The target is the type VII toxin-antitoxin system MntA family adenylyltransferase antitoxin from Gammaproteobacteria.

Target sequence: MPQSGQATENATLQAVRALLPALVAQGVSTVIVFGSAARNALHFDSDLDIAVQLAQPLCLAKRQQLIELLTLATGRAIDLIDLRTVGEPLRGQILHTGIRLHGSTEDYANIMQKHVYDMEDFMPYVARLHQERQKAWLK

Starting nanobody binder, numbered sequentially along the chain: QVQLVESGGGLVQAEGSLRLSCLVSGDISSSAIMGWYRQAPGKQREFVARIFGDLPPLYADSVRGRFTISKDNSKKTLYLQMGSLQPEDTAVYYCRLFWKEFYWGQGTQVTVSS

Folding the sequences together gives this model.
Amino acid sequence: MPQSGQATENATLQAVRALLPALVAQGVSTVIVFGSAARNALHFDSDLDIAVQLAQPLCLAKRQQLIELLTLATGRAIDLIDLRTVGEPLRGQILHTGIRLHGSTEDYANIMQKHVYDMEDFMPYVARLHQERQKAWLK
Amino acid sequence: QVQLVESGGGLVQAEGSLRLSCLVSGDISSSAIMGWYRQAPGKQREFVARIFGDLPPLYADSVRGRFTISKDNSKKTLYLQMGSLQPEDTAVYYCRLFWKEFYWGQGTQVTVSS
Repeated sequence: MPQSGQATENATLQAVRALLPALVAQGVSTVIVFGSAARNALHFDSDLDIAVQLAQPLCLAKRQQLIELLTLATGRAIDLIDLRTVGEPLRGQILHTGIRLHGSTEDYANIMQKHVYDMEDFMPYVARLHQERQKAWLK
Repeated sequence: QVQLVESGGGLVQAEGSLRLSCLVSGDISSSAIMGWYRQAPGKQREFVARIFGDLPPLYADSVRGRFTISKDNSKKTLYLQMGSLQPEDTAVYYCRLFWKEFYWGQGTQVTVSS
């Protein structure tokens, strides 16, 4: 029994990796798995949290197509996040804790840059706490 | 294009067995993603099983241990061997395939009597 639980986690990531050529053929340029799958904490009824980037924001038809493909490959309900439209704090969590299965360094850097700019605008309390703790440690 | 024709459905008593077939016409890779879904009256369509490349087959928890998915590439046929059937397995069973596009079969009725 112990190996089946870990194999289930590996089987889900293996299925997404095997699906990468089909996702690329559908126009996907970045794939990041996050949430419980990235932490190796999937339960039998857990959704697969996955973020993607295409050349354009996902329209409803493309979103449905990708969800259907991922569902067929993984057998799980899919929580699909569009990296072009995701906001904070979720974007930061995806970038910080997710597993990047596909994507160029250039695309990742562009997403990270937007995250940093939006963090300065939308999370001033968190930024202030970090600055205050940093100043305390330096002195 | 790709067409899917299911067969093998019917009426069977509880604890019985049934084998569904899905004949695939058209030019597809052996790496196509193939699977079975089902829809009981008044319920949403749900995943049953799939075959994908060299990966182990996947099964919904409700059928694991009772159903076996397999394929025969030479006959271009996907199978679902269903054992230990129960009334709650009563549904229309659909073959589904992804190869460049998604395809559905028209479905085959499985009815399990108590």

Every structure and binding outcome described here is computed rather than measured.

The first mutant changes the binder's Phe98 to Tyr. This CDR3 phenylalanine rests against target Leu69. The mutant comes out ahead in the prediction and becomes the running best. Tyr98 keeps the Leu69 contact and adds a hydrogen bond to target Gln26, while binder Phe102 now also reaches target Leu72. The likely benefit is a new polar contact at no cost in packing.

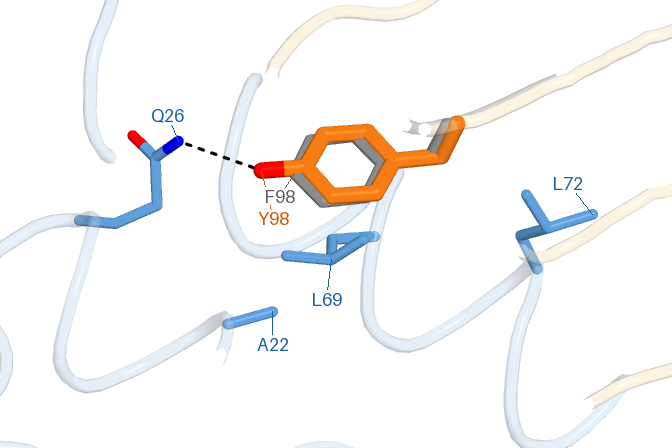
Phe98 to Tyr near target Ala22, Gln26, Leu69 and Leu72, with the old side chain gray, the new one orange and target residues blue. Only one of the repeated predictions is pictured each time, with dashes for its possible hydrogen bonds; only those that persist from model to model count as bonds in the text.

The next edit is Arg50 to Met, in CDR2, where the arginine hydrogen-bonds to the backbone of target Ala73. Predicted affinity falls sharply. The mutant has no reliable placement on the target, probably because methionine, though long and flexible, cannot donate a side-chain hydrogen bond to a backbone carbonyl.

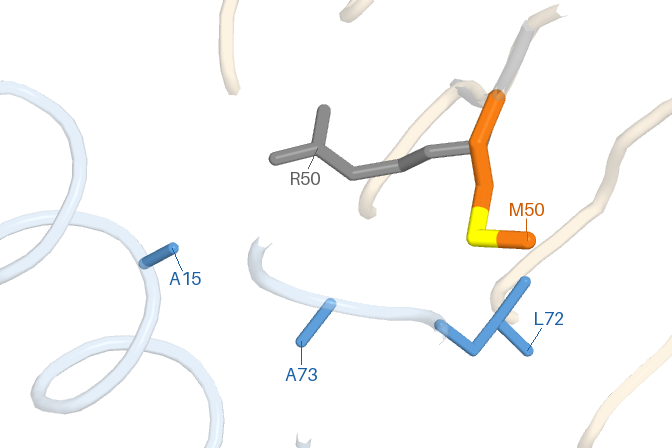
Arg50 to Met, overlaid on the earlier pose, with target Ala15, Leu72 and Ala73.

Two CDR3 edits come together, Tyr98 to Leu and Phe102 to Leu. The tyrosine touches target Gln26 and Leu69, and the phenylalanine lies against target Glu68, Leu69 and Leu72. The pair scores below the running best. The binder shifts, with Leu98 meeting target Glu68, Leu69 and Leu72 and Leu102 moving to target Gln65. In the binder's framework, Tyr37 trades target Leu72 for a hydrogen bond to Glu68. The new contacts apparently do not repay the loss of two rings and the Gln26 bond, though the cost cannot be divided between the edits.

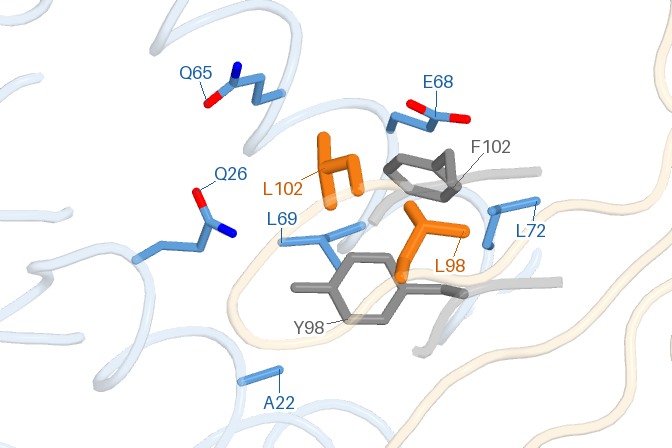
Tyr98 to Leu and Phe102 to Leu, with target Ala22, Gln26, Gln65, Glu68, Leu69 and Leu72.

In CDR1, Ile33 to His replaces a side chain that sits against target Leu72. This mutant is predicted to bind far worse, and its position on the target is uncertain. A flat, polar imidazole is probably a poor substitute for a branched hydrocarbon beside that leucine.

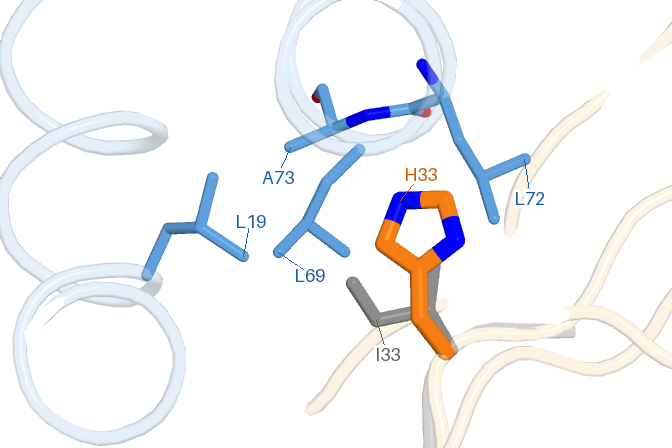
Ile33 to His, overlaid on the earlier pose, with target Leu19, Leu69, Leu72 and Ala73.

Another mutant combines Arg50 to Gly with Arg96 to Lys. Arg50 bonds to the backbone of target Ala73, and Arg96, in CDR3, forms a salt bridge with target Glu68. The combination is predicted to be strongly deleterious. No dependable complex emerges. Glycine removes the side chain at 50, which may be explanation enough. Lysine keeps the charge at 96, but its own effect is hidden.

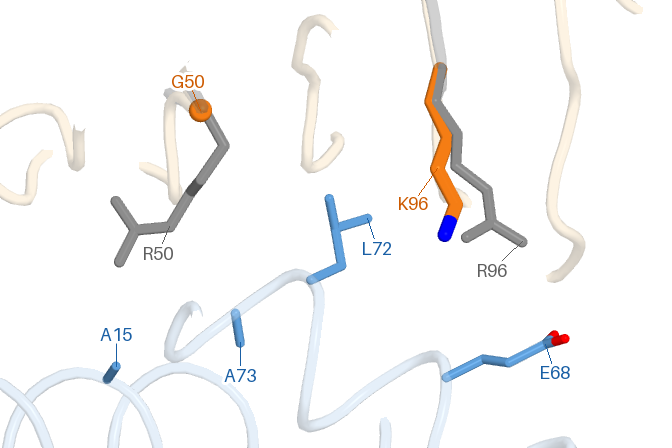
Arg50 to Gly and Arg96 to Lys, overlaid on the earlier pose, with target Ala15, Glu68, Leu72 and Ala73.

Phe52 to Thr and Leu58 to Phe both alter CDR2. Phe52 covers target Ala18, Leu19 and Ala73, while Leu58 touches target Thr74. The mutant comes out far behind in the prediction, without a convincing binding mode. Threonine may be too small and polar for that nonpolar patch, or the ring at 58 may crowd the interface.

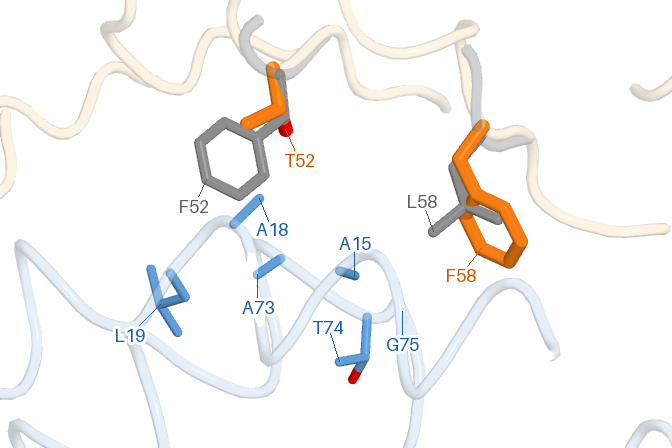
Phe52 to Thr and Leu58 to Phe, overlaid on the earlier pose, with target Ala15, Ala18, Leu19, Ala73, Thr74 and Gly75.

The following mutant pairs Phe52 to Leu with Tyr98 to Ser. Phe52 lies on target Ala18, Leu19 and Ala73, and Tyr98 contacts target Leu69 and bonds to Gln26. Predicted affinity rises, and both edits enter the running best. Leu52 keeps all three partners, whereas Ser98 only grazes target Glu68, Leu69 and Leu72. Binder Ser31, Ile33 and Phe47 gain contacts with target Pro21, Leu19 and Leu72, respectively. Binder Tyr37 and Phe102 let go of target Leu72, and Leu58 leaves target Thr74. Smaller side chains may let CDR1 settle closer, though neither edit can take the credit alone. Evidently the tyrosine's hydrogen bond is dispensable in this setting.

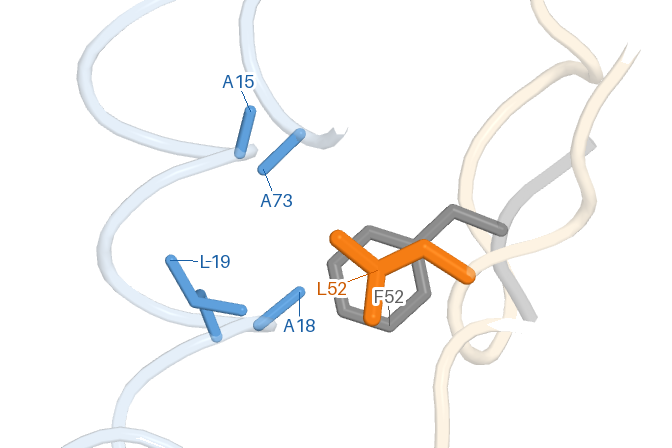
Phe52 to Leu, with target Ala15, Ala18, Leu19 and Ala73.

Next come Ile33 to Leu and Phe102 to Val. Ile33 now spans target Leu19 and Leu72, and Phe102 lies along target Gln65, Glu68 and Leu69. This mutant scores far below the running best and cannot be placed with confidence. Both replacements are hydrophobic, so shape is the likelier problem: leucine branches at a different carbon from isoleucine, and valine is much shorter than phenylalanine. Either could be responsible.

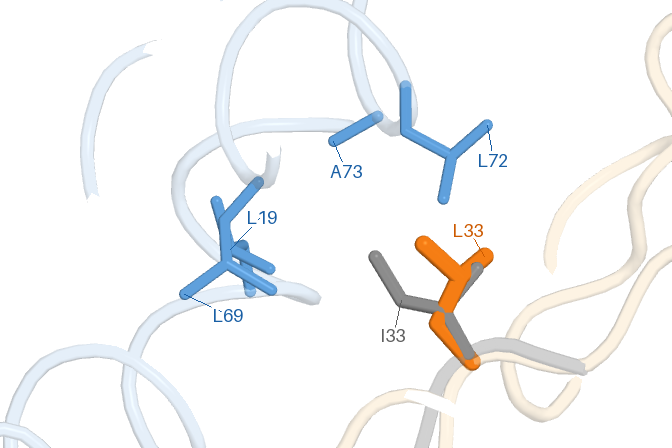
Ile33 to Leu, overlaid on the earlier pose, with target Leu19, Leu69, Leu72 and Ala73.

Phe102 to Leu is then made alone, removing the ring that touches target Gln65, Glu68 and Leu69. Predicted affinity falls steeply. Leu102 merely brushes target Glu68, which suggests that covering this helical surface takes the breadth of the phenyl ring. The same weakness may have contributed to both earlier double mutants that altered this position.

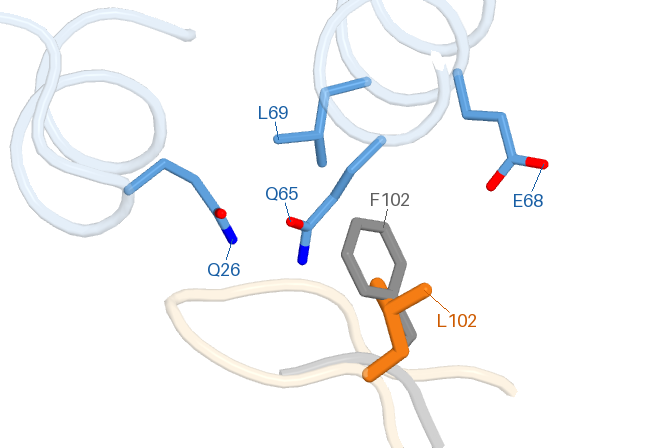
Phe102 to Leu, with target Gln26, Gln65, Glu68 and Leu69.

Leu58 to Ala trims a CDR2 residue that by now has only glancing contact with target Leu72 and Gly75. The edit is predicted to be neutral, and the running best keeps its leucine. Ala58 has no lasting partner on the target, and binder Arg50 loses its packing against target Ala73. Position 58 seems too peripheral for a smaller side chain to matter much.

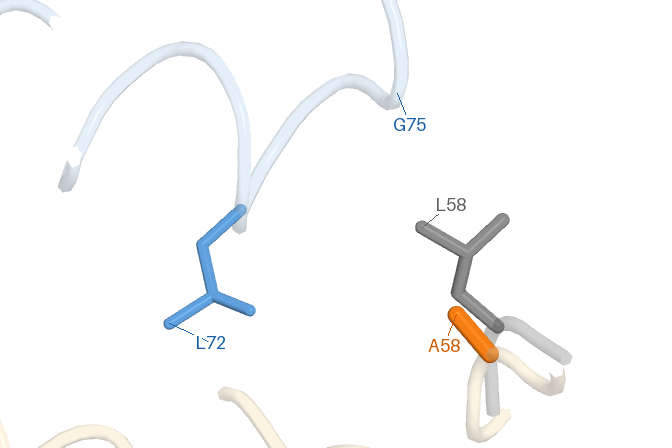
Leu58 to Ala, with target Leu72 and Gly75.

Arg96 to Gly removes the CDR3 side chain that pairs with target Glu68. The mutant is predicted to bind worse. Gly96 makes no persistent contact, and binder Phe102 loses target Gln65, although binder Tyr37 regains target Leu72. The missing salt bridge is the simplest explanation, and glycine's flexibility may also loosen the loop.

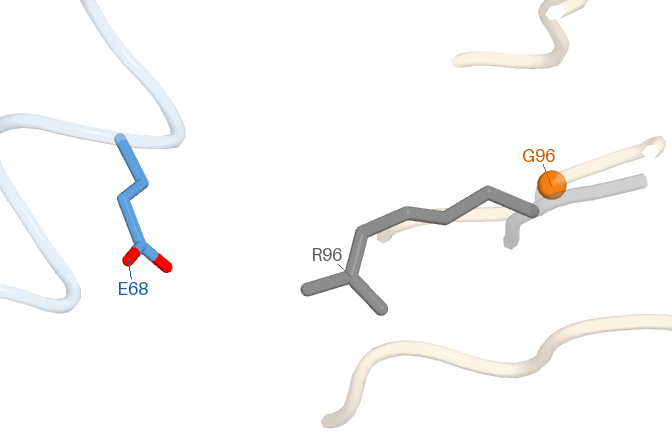
Arg96 to Gly, with target Glu68.

With Arg50 to Leu, the residue replaced is one that now hydrogen-bonds to the backbone of both target Leu72 and Ala73 and also leans on Ala73. The edit is predicted to be highly deleterious. No trustworthy pose remains. As with methionine, a nonpolar side chain presumably leaves the target's backbone carbonyls without a donor, however hydrophobic their surroundings.

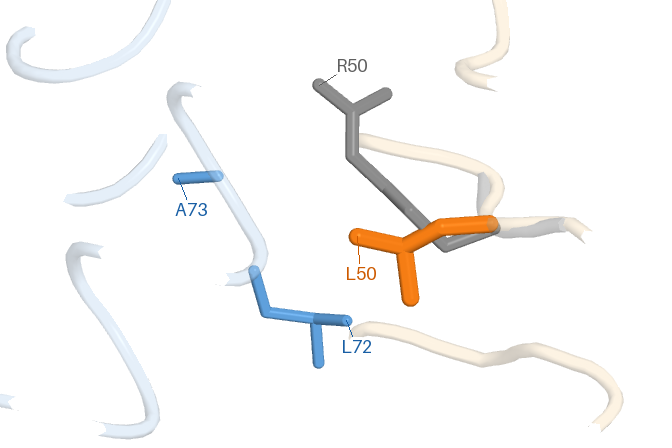
Arg50 to Leu, overlaid on the earlier pose, with target Leu72 and Ala73.

A further mutant carries Arg50 to Tyr and Phe102 to Tyr. The arginine holds the backbone of target Leu72 and Ala73, and the phenylalanine covers target Gln65, Glu68 and Leu69. It comes out far behind in the prediction, with its docking unresolved. Tyrosine at 50 probably cannot reproduce arginine's hydrogen bonds. At 102 it preserves the ring, but the pairing leaves the effect of the added hydroxyl unknown.

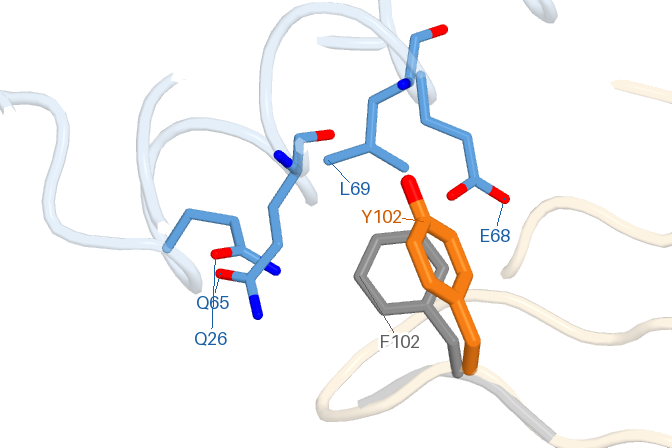
Phe102 to Tyr, overlaid on the earlier pose, with target Gln26, Gln65, Glu68 and Leu69.

Arg96 to Tyr puts an aromatic residue in place of the salt-bridge partner of target Glu68. Predicted affinity falls by a wide margin. Tyr96 settles against target Leu72 instead. Like glycine, it leaves the glutamate without its counter-charge. The larger penalty may come from wedging a rigid ring beside a leucine that binder Ile33 and Phe47 already contact.

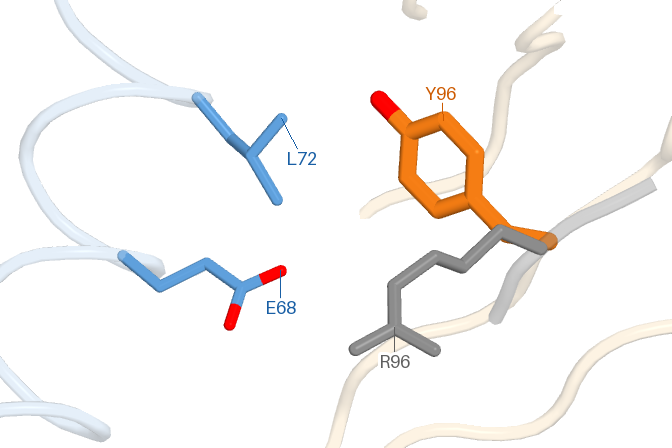
Arg96 to Tyr, with target Glu68 and Leu72.

Also in CDR3, Trp99 to Phe changes a ring that lies over target Pro21, Ala22 and Ala25, while its backbone hydrogen-bonds to target Gln26. The mutant scores above the running best and takes its place. Phe99 keeps exactly the same partners, so the contacts do not explain the gain. A smaller, wholly nonpolar ring may simply fit these short side chains more comfortably.

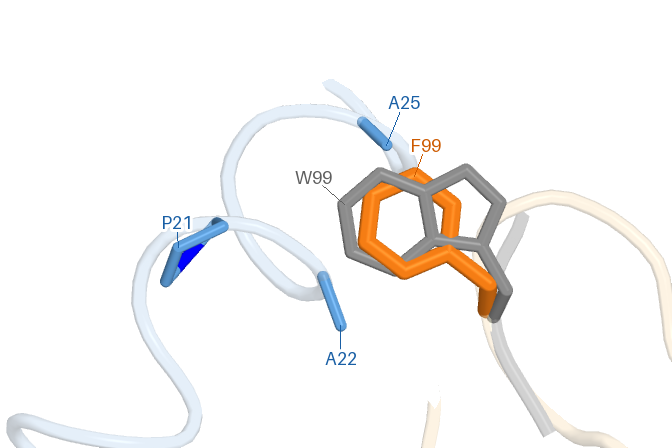
Trp99 to Phe, with target Pro21, Ala22 and Ala25.

Leu52 to Ser is combined with Arg96 to His. The leucine sits on target Ala18, Leu19 and Ala73, and the arginine pairs with target Glu68. The mutant is predicted to bind much worse, and no clear pose is found. Both edits are plausible causes, since serine gives up nonpolar surface and histidine is shorter than arginine and mostly uncharged at neutral pH.

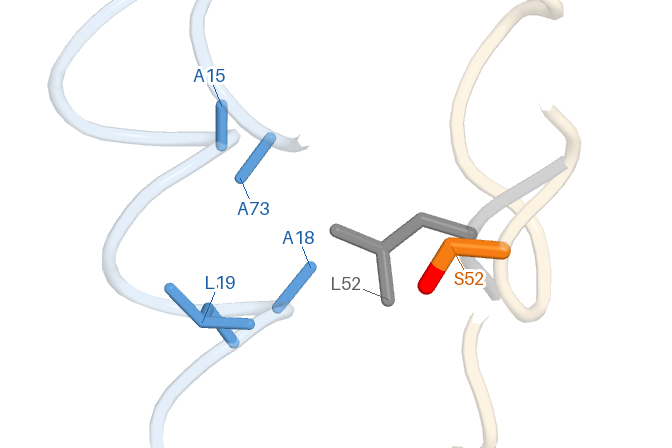
Leu52 to Ser, overlaid on the earlier pose, with target Ala15, Ala18, Leu19 and Ala73.

Arg50 to Tyr is made by itself, again replacing the CDR2 side chain that bonds to the backbone of target Leu72 and Ala73. It scores far below the running best. Its placement is unreliable even with Phe102 intact, so this edit could by itself account for the earlier double-tyrosine result. A single hydroxyl on a stiff ring apparently cannot stand in for a flexible side chain with several donors.

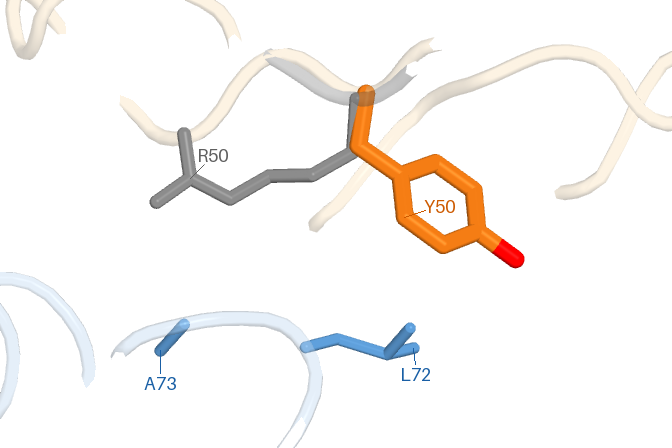
Arg50 to Tyr, with target Leu72 and Ala73.

The best design overall is the one obtained with Trp99 to Phe. It differs from the start by Phe52 to Leu, Phe98 to Ser and Trp99 to Phe, and it is predicted to bind far better, with a confidently modelled interface.

Final sequence: QVQLVESGGGLVQAEGSLRLSCLVSGDISSSAIMGWYRQAPGKQREFVARILGDLPPLYADSVRGRFTISKDNSKKTLYLQMGSLQPEDTAVYYCRLSFKEFYWGQGTQVTVSS

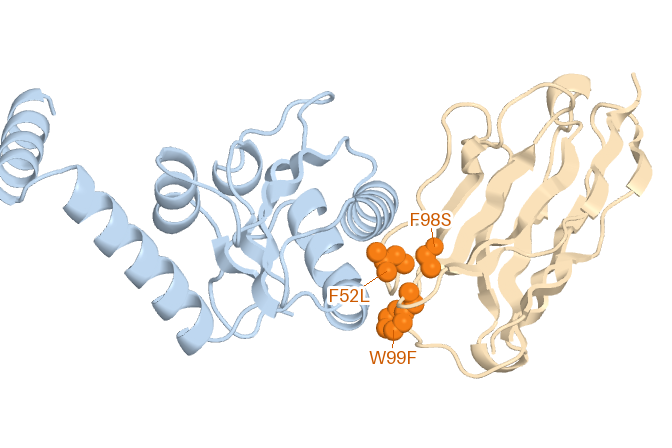
The whole final complex, with the target pale blue, the binder pale orange and the side chains that differ from the start as orange spheres.

Against this target, the predictions favor closely fitted nonpolar side chains on two helical stretches, Gln14 to Gln26 and Gln65 to Ala73, supported by two arginines. Binder Arg50 bonds to the backbone of target Leu72 and Ala73, and no mutant lacking it gives a reliable pose. Binder Arg96 supplies the positive charge opposite target Glu68.

Among the binder's nonpolar positions, the predictions favor Ile33 against target Leu19, Leu69 and Leu72, and Phe102 along target Gln65, Glu68 and Leu69. Position 99 does better with phenylalanine than tryptophan over target Pro21, Ala22 and Ala25, and the binder's backbone at 99 and Lys100 bonds to target Gln26. Position 52 accommodates leucine or phenylalanine on target Ala18, Leu19 and Ala73. Binder Ser31, Phe47 and Leu55 add contacts but are untested. There is more freedom at 58, which tolerates alanine, and at 98, where serine serves alongside Leu52.

The predictions argue against replacing either arginine, putting histidine at 33 or shrinking 102 to leucine. Small polar residues at 52 also look unfavorable, although that evidence comes only from paired edits.